Our target today is a cyanobacterial protein containing a DUF3124 domain, and its sequence, which may be just one domain of the protein, is this: MRLGGLIAVGLMAACAPSPPRSTAPNPMPTTGVPLGLAVNPNVTEIAPDQLPPVAQGQVVYVPVYSEIYDFGPSRPFQLTATLSLRNTDPVHPIFVEAVDYYDSSGTLVTAYLSQPLKLGPLASTAVVVESGNTFGGSGANFLVTWRAATSVSDPVIEAVMISTASQQGVSFLSLGRVIEER

We began with a minibinder of 68 residues: SKTYVLYAPYKSVDIEEVRRYSTENREEIKAAARRAVGSDNVEITLPIERQEDGRFQIVIIVVIYDAN

Predicted structure:
């Protein structure tokens, strides 16, 4: 590597003018890209200075289970979590300002958004946490912050946990809880 | 599609410093990512991850959409 640096893609190089490390064995998010970004015209990044004033908004807490117990407490059953963010308003956009993932100790692990997302009317996006993420455990959460420029119907913000590692499969929902009205 | 994961070299224990760095250098980081993967037909996001040493670092996720 010019740099020699790299990374979890089989073809990696560091991005900065400085050289990257070639194979960083760092924990890697296998996904973290909001679904539909760049291909769905109603899921777009905007600059922070383009956010409207807050006419309505919330901070929403979503419990996340990266593991649960199956047959005994010594071997947790690993899960993939999908956070779903849905604009339920048929007319107005909403603006997702932050999607932040915390472990069971309340330590910030990942801030998924580099820029706010504009979700057009009835548009939705999702963020996936892979089942190999050991920082989250069974007590992790998302905090999602959003705003709107006018009164809107409250968005649906929830997580689906799944595992297909066993023949039986497991899936369940975790509903978001509003912890702050803005 | 193909996914590449790159890392920007800047790290800090203060996530707000990393957020500011990301905002200030966003277009330069994305341009370097496009050069590194050799494509402009990409979707790029810049999540911030806490590393094992407790410092935050920009993770550069590049999705290349191939024409089939």
């Amino acid at each position: 590597m010019r740099l020699g640096g790299l990374i979890a893609v089989g073809l990696m190089a560091a991005c900065a003018p400085s050289p990257p490390r070639s194979t960083a064995p760092n924990p890697m998010p296998t996904t973290g890209v909001p679904l539909g970004l760049a291909v769905n015209p109603n899921v777009t990044e905007i600059a922070p200075d383009q956010l409207p004033p807050v006419a309505q908004g919330q901070v929403v807490y979503v419990p996340v289970y990266s593991e649960i117990y199956d047959f005994g407490p010594s071997r947790p059953f690993q899960l993939t979590a999908t956070l779903s963010l849905r604009n339920t308003d048929p007319v107005h956009p909403i603006f997702v300002e932050a999607v932040d993932y915390y472990d069971s100790s309340g330590t910030l692990v990942t801030a998924y958004l580099s820029q706010p997302l504009k979700l057009g009317p009835l548009a939705s996006t999702a963020v996936v946490v892979e089942s190999g993420n050991t920082f989250g455990g069974s007590g992790a959460n998302f905090l999602v912050t959003w705003r709107a420029a006018t009164s809107v119907s409250d968005p649906v913000i929830e997580a689906v946990m799944i595992s297909t590692a066993s023949q039986q499969g497991v899936s369940f929902l975790s509903l978001g809880r509003v912890i702050e009205e803005r | 599609s193909k996914t590449y994961v790159l890392y920007a070299p800047y790290k800090s224990v203060d996530i707000e410093e990393v957020r500011r760095y990301s905002t200030e250098n966003r277009e330069e980081i994305k341009a370097a990512a496009r050069r590194a993967v050799g494509s402009d037909n990409v979707e790029i996001t810049l999540p911030i991850e806490r590393q094992e040493d407790g410092r935050f670092q920009i993770v550069i996720i590049v999705v290349i959409y191939d024409a089939n």

The site lay mainly along the target's stretch from Thr107 to Gln115. The binder's second strand paired there with Val109 and Ala111, while its Ile15 and Phe56 rested against target Leu108. On either side, the binder's first helix offered positive charges to target Asp100 and Glu45. Nothing here was tested at the bench, so every structure and every effect on binding is a model's prediction. A script chose the replacements, and each variant was built on, and compared with, the best design so far, which I'll call the incumbent.

Round one made Glu43→Asp and Phe56→Glu in the binder, and its predicted hold on the target became far looser. Glu43 had lain against target Leu37 and Ala38, and Phe56 against Leu108. The variant had no reliable pose, so its contacts were unknown. A carboxylate is a poor partner for leucine, but either replacement could have been responsible.

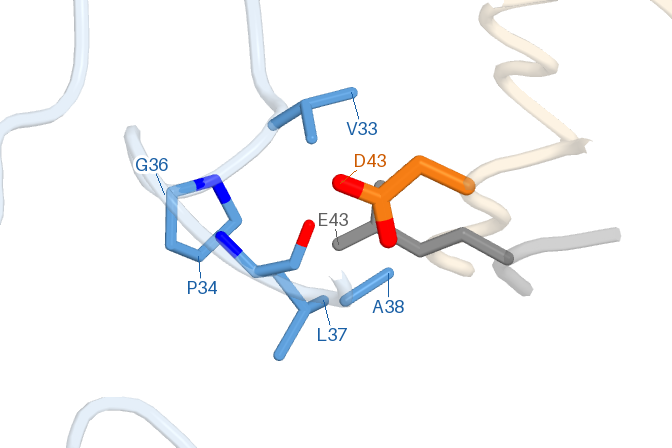
Glu43→Asp near target Leu37 and Ala38, with the old side chain in gray, the new one in orange and target residues in blue. Dashes in these pictures mark polar contacts in a single prediction; some don't hold up in repeat predictions, and the text doesn't count them.

Upon Ala32→Glu in round two, the complex was predicted to form more readily. The alanine, in the binder's first helix, had no lasting contact, whereas glutamate reached target Ile7. The binder shifted, and its Ile15 eased away from target Leu108. The longer side chain may have helped by engaging the target's N-terminal segment. This variant became the incumbent.

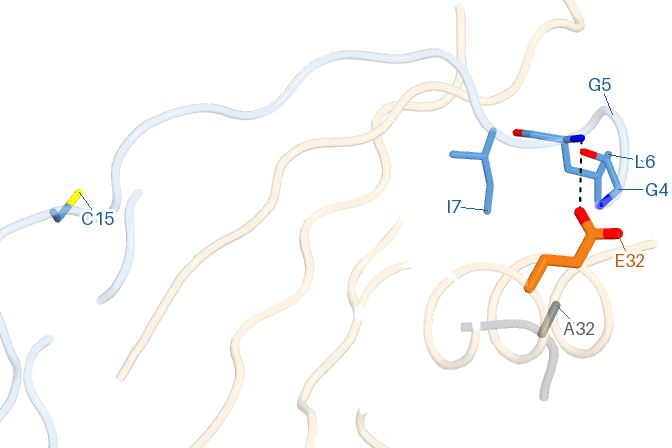
Ala32→Glu beside target Leu6 and Ile7.

In round three, the variant with Tyr7→Phe and Lys30→Ala was expected to lose affinity. Phenylalanine kept the backbone hydrogen bond from the binder's first strand to target Ala8, but alanine gave up the salt bridge to target Glu45. The shifted pose also brought binder Glu43 near that same acid. Removing a positive charge and bringing in a negative one plausibly hurt, though neither replacement was tried alone.

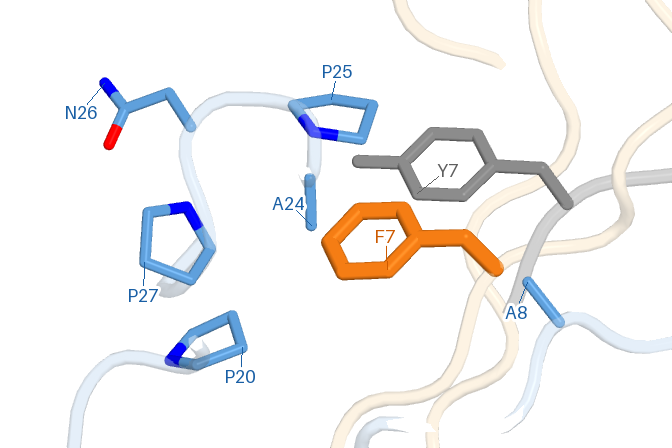
Tyr7→Phe near target Ala8, Pro25 and Asn26.

Round four tried Ile15→Ala, and the modelled hold loosened. In the incumbent, this helix residue only grazed target Leu108 and Ala111, and alanine grazed Leu108 alone. The binder moved and picked up contacts elsewhere, including a salt bridge from its Arg50 to target Asp103, yet still fell behind. Perhaps the isoleucine's bulk supported the binder's own fold as well as the interface.

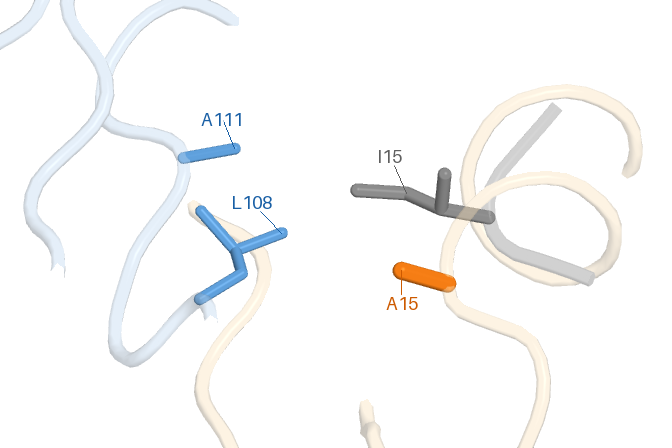
Ile15→Ala facing target Leu108 and Ala111.

With Ala8→Asp and Pro47→Met in round five, the complex was computed to form more readily. The loop alanine had merely brushed target Leu6; aspartate settled against it and made a salt bridge with target Arg2. On the second strand, proline had touched target Tyr112, and the long, flexible methionine added Thr31 and Thr110. Either could account for the gain, and both went into the new incumbent.

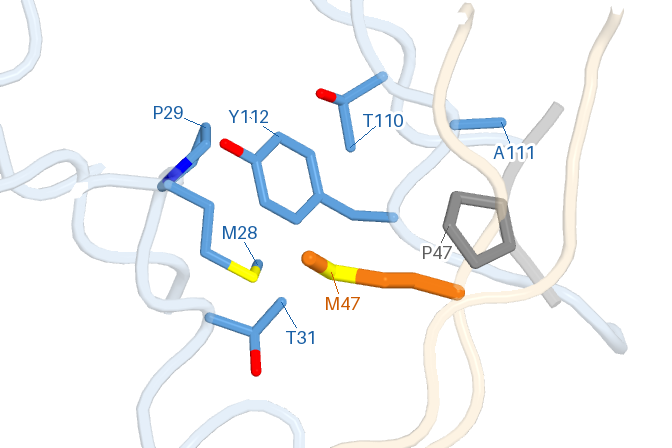
Pro47→Met among target Thr31, Thr110 and Tyr112.

The round six variant, Glu28→Asp with Arg50→Gln, lost predicted affinity. Glu28 had formed a salt bridge with target Arg2, which the shorter aspartate did not make. Glutamine preserved the backbone bond to target Val109 but lost arginine's packing against Thr107 and Val109. Both positions may have needed their reach, although we couldn't divide the blame.

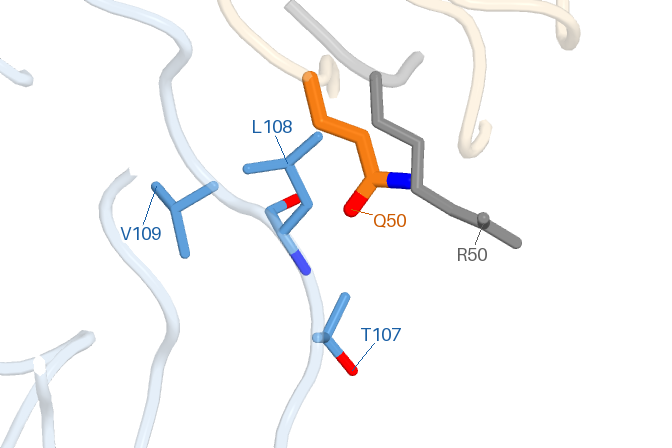
Arg50→Gln alongside target Thr107, Leu108 and Val109.

Round seven brought Tyr4→Val and Ile29→Tyr, and the computed hold was looser. Binder Tyr4 had rested on target Pro19, a common pairing of rings, while valine found no stable partner. The new tyrosine at 29 traded target Arg2 for Leu3 and Leu6. As the pose moved, binder Arg26 also lost its hydrogen bond to target Ser114, so the cost may have been spread across the interface.

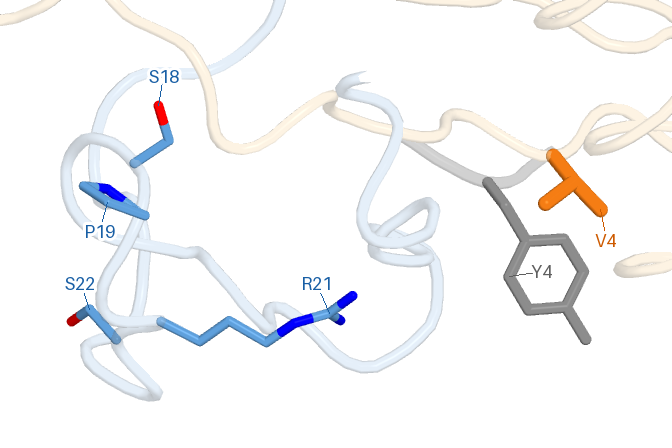
Tyr4→Val near target Pro19 and Arg21.

Upon Leu6→Tyr, Thr23→Val and Arg50→Glu in round eight, the modelled complex formed far less readily. Tyrosine pressed on target Leu6, which the binder's leucine had only skimmed, and valine stayed against target Pro48. Glutamate kept the packing and backbone bond at target Val109 but let go of Thr107. That echoed round six, though these modest contact changes hardly explained so large a drop.

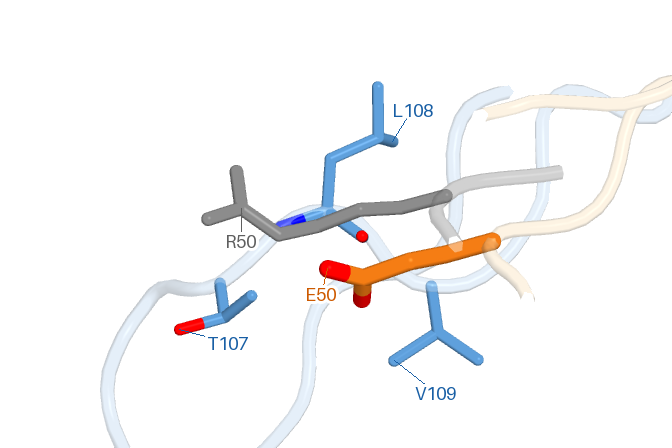
Arg50→Glu alongside target Thr107 and Val109.

In round nine, the Val5→Thr variant was expected to keep about the incumbent's affinity. Valine, on the first strand, had made only glancing contact with target Pro25, and threonine held nothing consistently. The two are similar in shape and both suit a strand, so there was probably little to lose. The incumbent stayed.

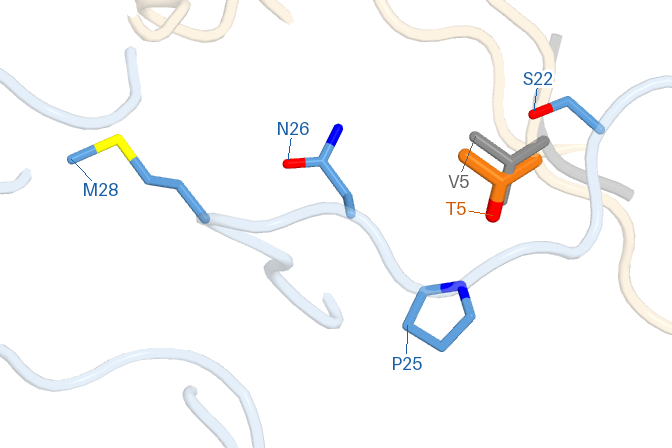
Val5→Thr near target Pro25 and Asn26.

Round ten combined Tyr4→Phe with Ala33→Glu, and the predicted hold slackened. Phenylalanine left target Pro19 for Pro27 and Thr31, with a backbone bond to Ala24. Glutamate, where alanine had just brushed target Leu6, formed a salt bridge with target Arg21. But binder Asp8, Pro9 and Glu32 lost their packing on target Leu6 and Ile7, and the new contacts apparently did not repay the rearrangement.

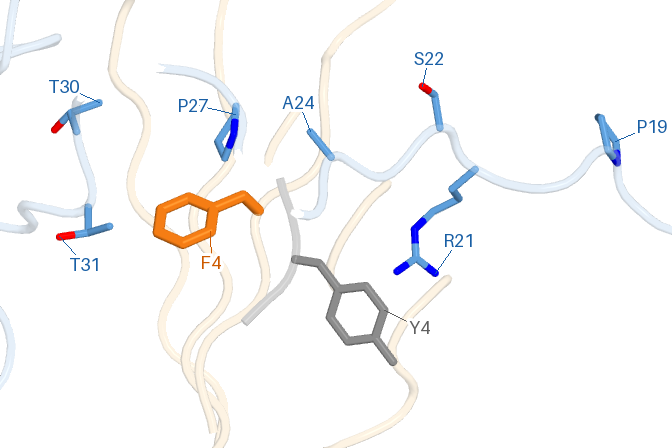
Tyr4→Phe among target Pro19, Ala24, Pro27 and Thr31.

With Tyr21→His, Leu46→Val and Phe56→Ala in round eleven, the complex was predicted to form far less readily. Histidine kept only a faint touch on target Arg2, where tyrosine had packed. Valine retained leucine's backbone hydrogen bond to target Ser114 and added contact there, while alanine lost target Leu108. Losing two aromatic contacts seemed costly, and as in round one, a steep fall accompanied the removal of Phe56.

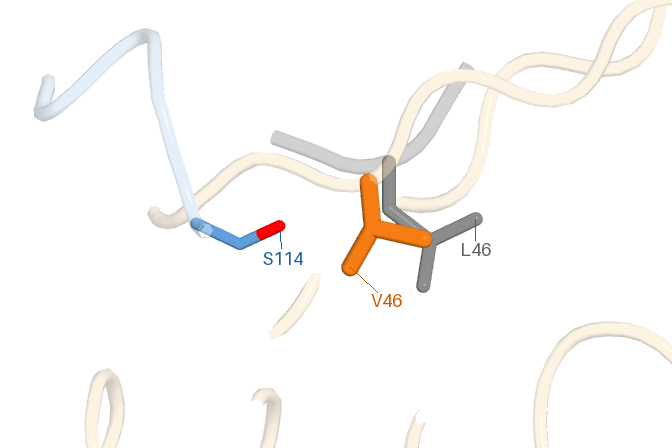
Leu46→Val next to target Ser114.

The round twelve variant carried Leu6→Val, Tyr7→Leu and Asn25→Asp, and its expected affinity fell sharply. In the incumbent, binder Leu6 had skimmed target Leu6 and Ile7, Tyr7 had made a backbone bond to Ile7 and leaned on Val9, and Asn25 had touched Arg2. All three thus faced the target's N-terminal segment, but no trustworthy pose emerged to show which replacement mattered.

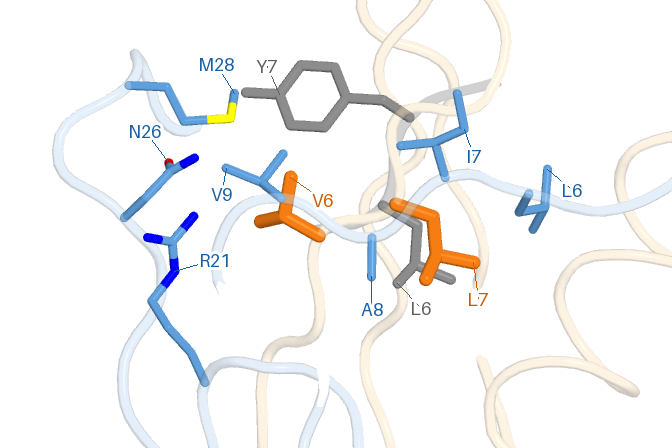
Tyr7→Leu and Leu6→Val near target Leu6, Ile7 and Val9, with the variant laid onto the earlier design's pose.

Round thirteen made Val5→Ile, Glu43→Lys and Met47→Pro, and the modelled hold was looser. Isoleucine lost the light touch on target Pro25, and lysine lay against target Ala38 as glutamate had. Proline kept target Tyr112 but surrendered Thr31 and Thr110, while neighbouring binder Leu46 lost its bond to target Ser114. Proline has no backbone NH and restricts a strand's shape, so this supported methionine's value without proving it.

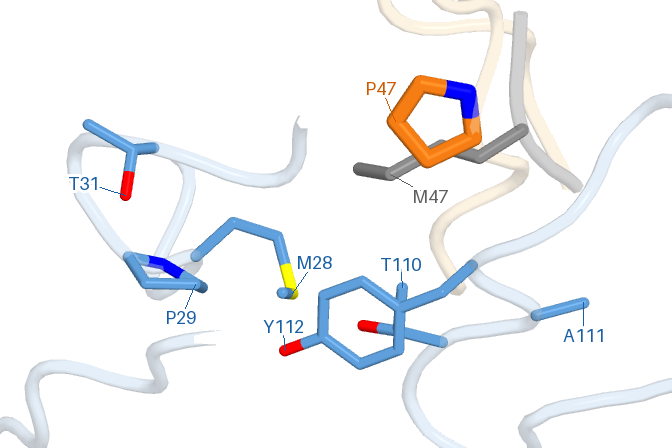
Met47→Pro among target Thr31, Thr110 and Tyr112.

Upon Val5→Ala, Leu46→Glu and Val59→Ile in round fourteen, the computed complex formed far less readily. Binder Val5 had scarcely met target Pro25, Val59 had no regular partner, and Leu46 had bonded to target Ser114 through its backbone. The variant could not be placed with confidence. Leucine's side chain may have been needed within the binder itself, but that was only a guess.

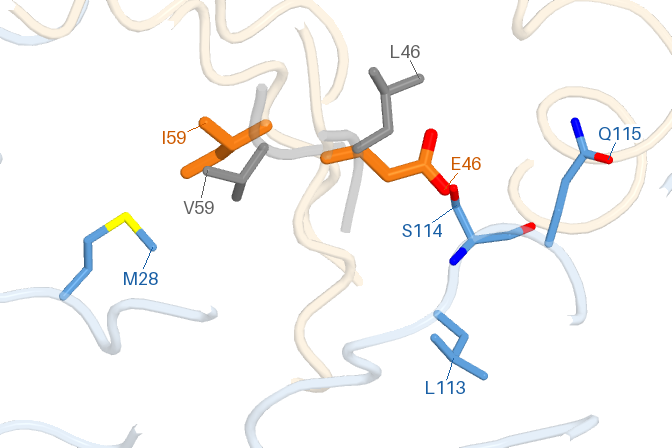
Leu46→Glu and Val59→Ile with target Leu113, Ser114 and Gln115, the variant laid onto the earlier design's pose.

In round fifteen, the Thr23→Arg variant was predicted to lose affinity. Both side chains reached from the binder's helix to target Pro48, though the pose shifted. The contacts did not explain the loss; a long, charged residue may simply have fitted this spot less well.

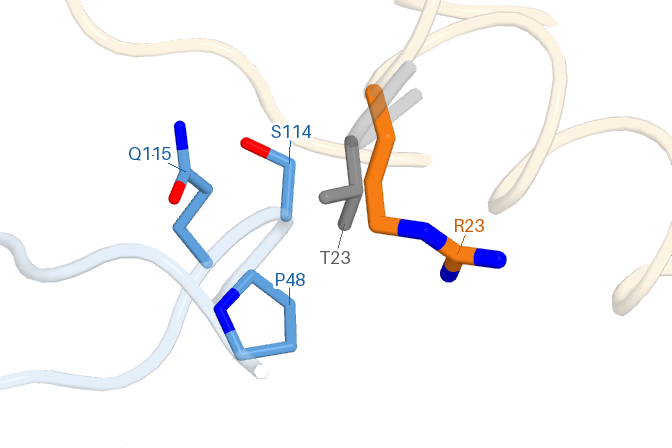
Thr23→Arg beside target Pro48, Ser114 and Gln115.

Round sixteen paired Leu6→Phe with Leu46→His, and the expected hold became far looser. Phenylalanine turned a light touch into packing on target Leu6, Ile7 and Ala8, and histidine added hydrogen bonding and packing at target Ser114. So richer contacts gave no account of the outcome. Every variant that altered either leucine had fared much worse, hinting that they helped shape the binder, though neither was replaced alone.

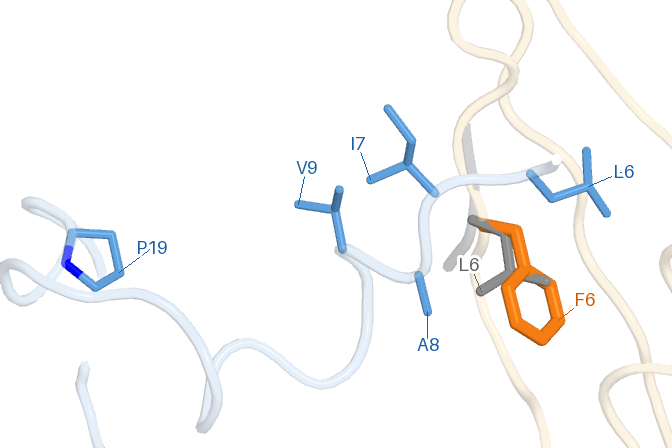
Leu6→Phe against target Leu6, Ile7 and Ala8.

With Tyr7→Val in round seventeen, the complex was predicted to form about as readily as before. The binder's first strand changed partners: position 7 left target Ile7 and Val9 for a backbone bond to Ala24 and packing on Asn26. Binder Val5 and Leu6 joined the same stretch, while several contacts with target Leu6 and Ile7 vanished. It looked like an even trade, and the incumbent remained.

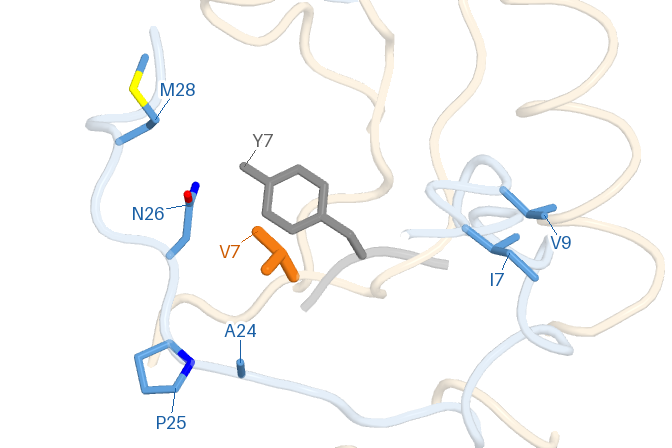
Tyr7→Val with target Ile7, Val9, Ala24 and Asn26.

The round eighteen variant, with Val5→Thr, Tyr7→Val and Val18→Met, gained predicted affinity and became the incumbent. Threonine exchanged the brush with target Pro25 for packing on Asn26, and valine left target Ile7 and Val9 for Ala24. Position 18, in the helix, had no persistent target contact before or after. In the shifted pose, binder Ile15 regained target Leu108, and binder Met47 and Glu49 met target Thr30. Since each strand replacement had been neutral alone, the gain may have come from their combination, from methionine acting within the binder, or from both.

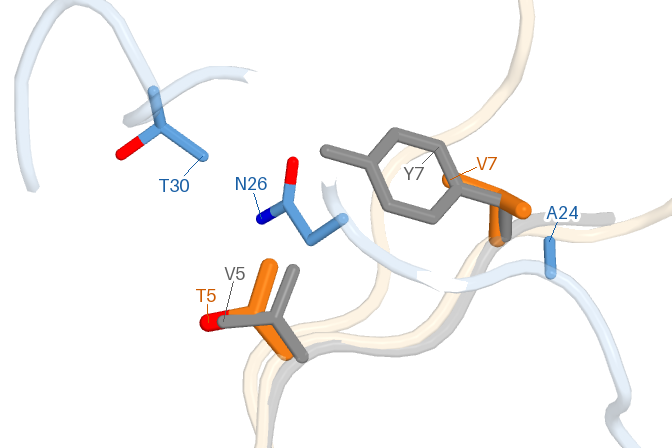
Tyr7→Val and Val5→Thr near target Ala24, Asn26 and Thr30, with the old binder laid onto the new pose.

That design was the best overall. It carried Val5→Thr, Tyr7→Val, Ala8→Asp, Val18→Met, Ala32→Glu and Pro47→Met, its interface was modelled with confidence, and its predicted binding was far better than at the start. Here is its sequence: SKTYTLVDPYKSVDIEEMRRYSTENREEIKAEARRAVGSDNVEITLMIERQEDGRFQIVIIVVIYDAN

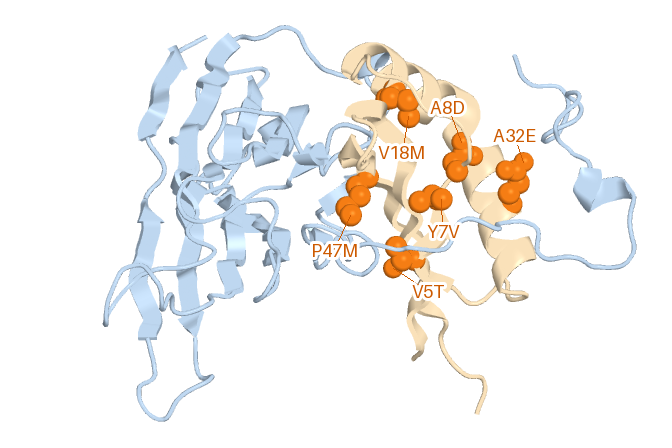
The whole final complex, with the target in pale blue, the binder in pale orange and the side chains that differ from the start as orange spheres.

So what did this target want? The predictions favored a binder strand whose backbone, at positions 46, 48 and 50, bonded to target Ser114, Ala111 and Val109. Along it they favored long side chains: methionine at 47 against target Thr30 and Tyr112, glutamate at 49 hydrogen-bonding to Thr31 and Thr110, and arginine at 50 lying over Thr107 and Val109. Target Leu108 was best served by hydrophobic bulk from binder Ile15 and Phe56.

Around that core, the favored design matched charges, with binder Arg19 and Arg26 meeting target Asp100 and Glu45, and binder Glu28 and Glu32 meeting target Arg2. It kept a compact threonine at 23 against target Pro48, and placed small, branched residues at 5 and 7 against target Asn26 and Ala24. Partners on the target's N-terminal stretch changed often, so I would trust those details least.

The clearest things to avoid, by these predictions, were trimming binder Ile15 to alanine and putting arginine at 23, since each was tried alone. The evidence from combined replacements also argued against disturbing binder Tyr4, Leu6, Leu46, Arg50 or Phe56, and against returning proline to 47, even when a variant seemed to offer more contacts.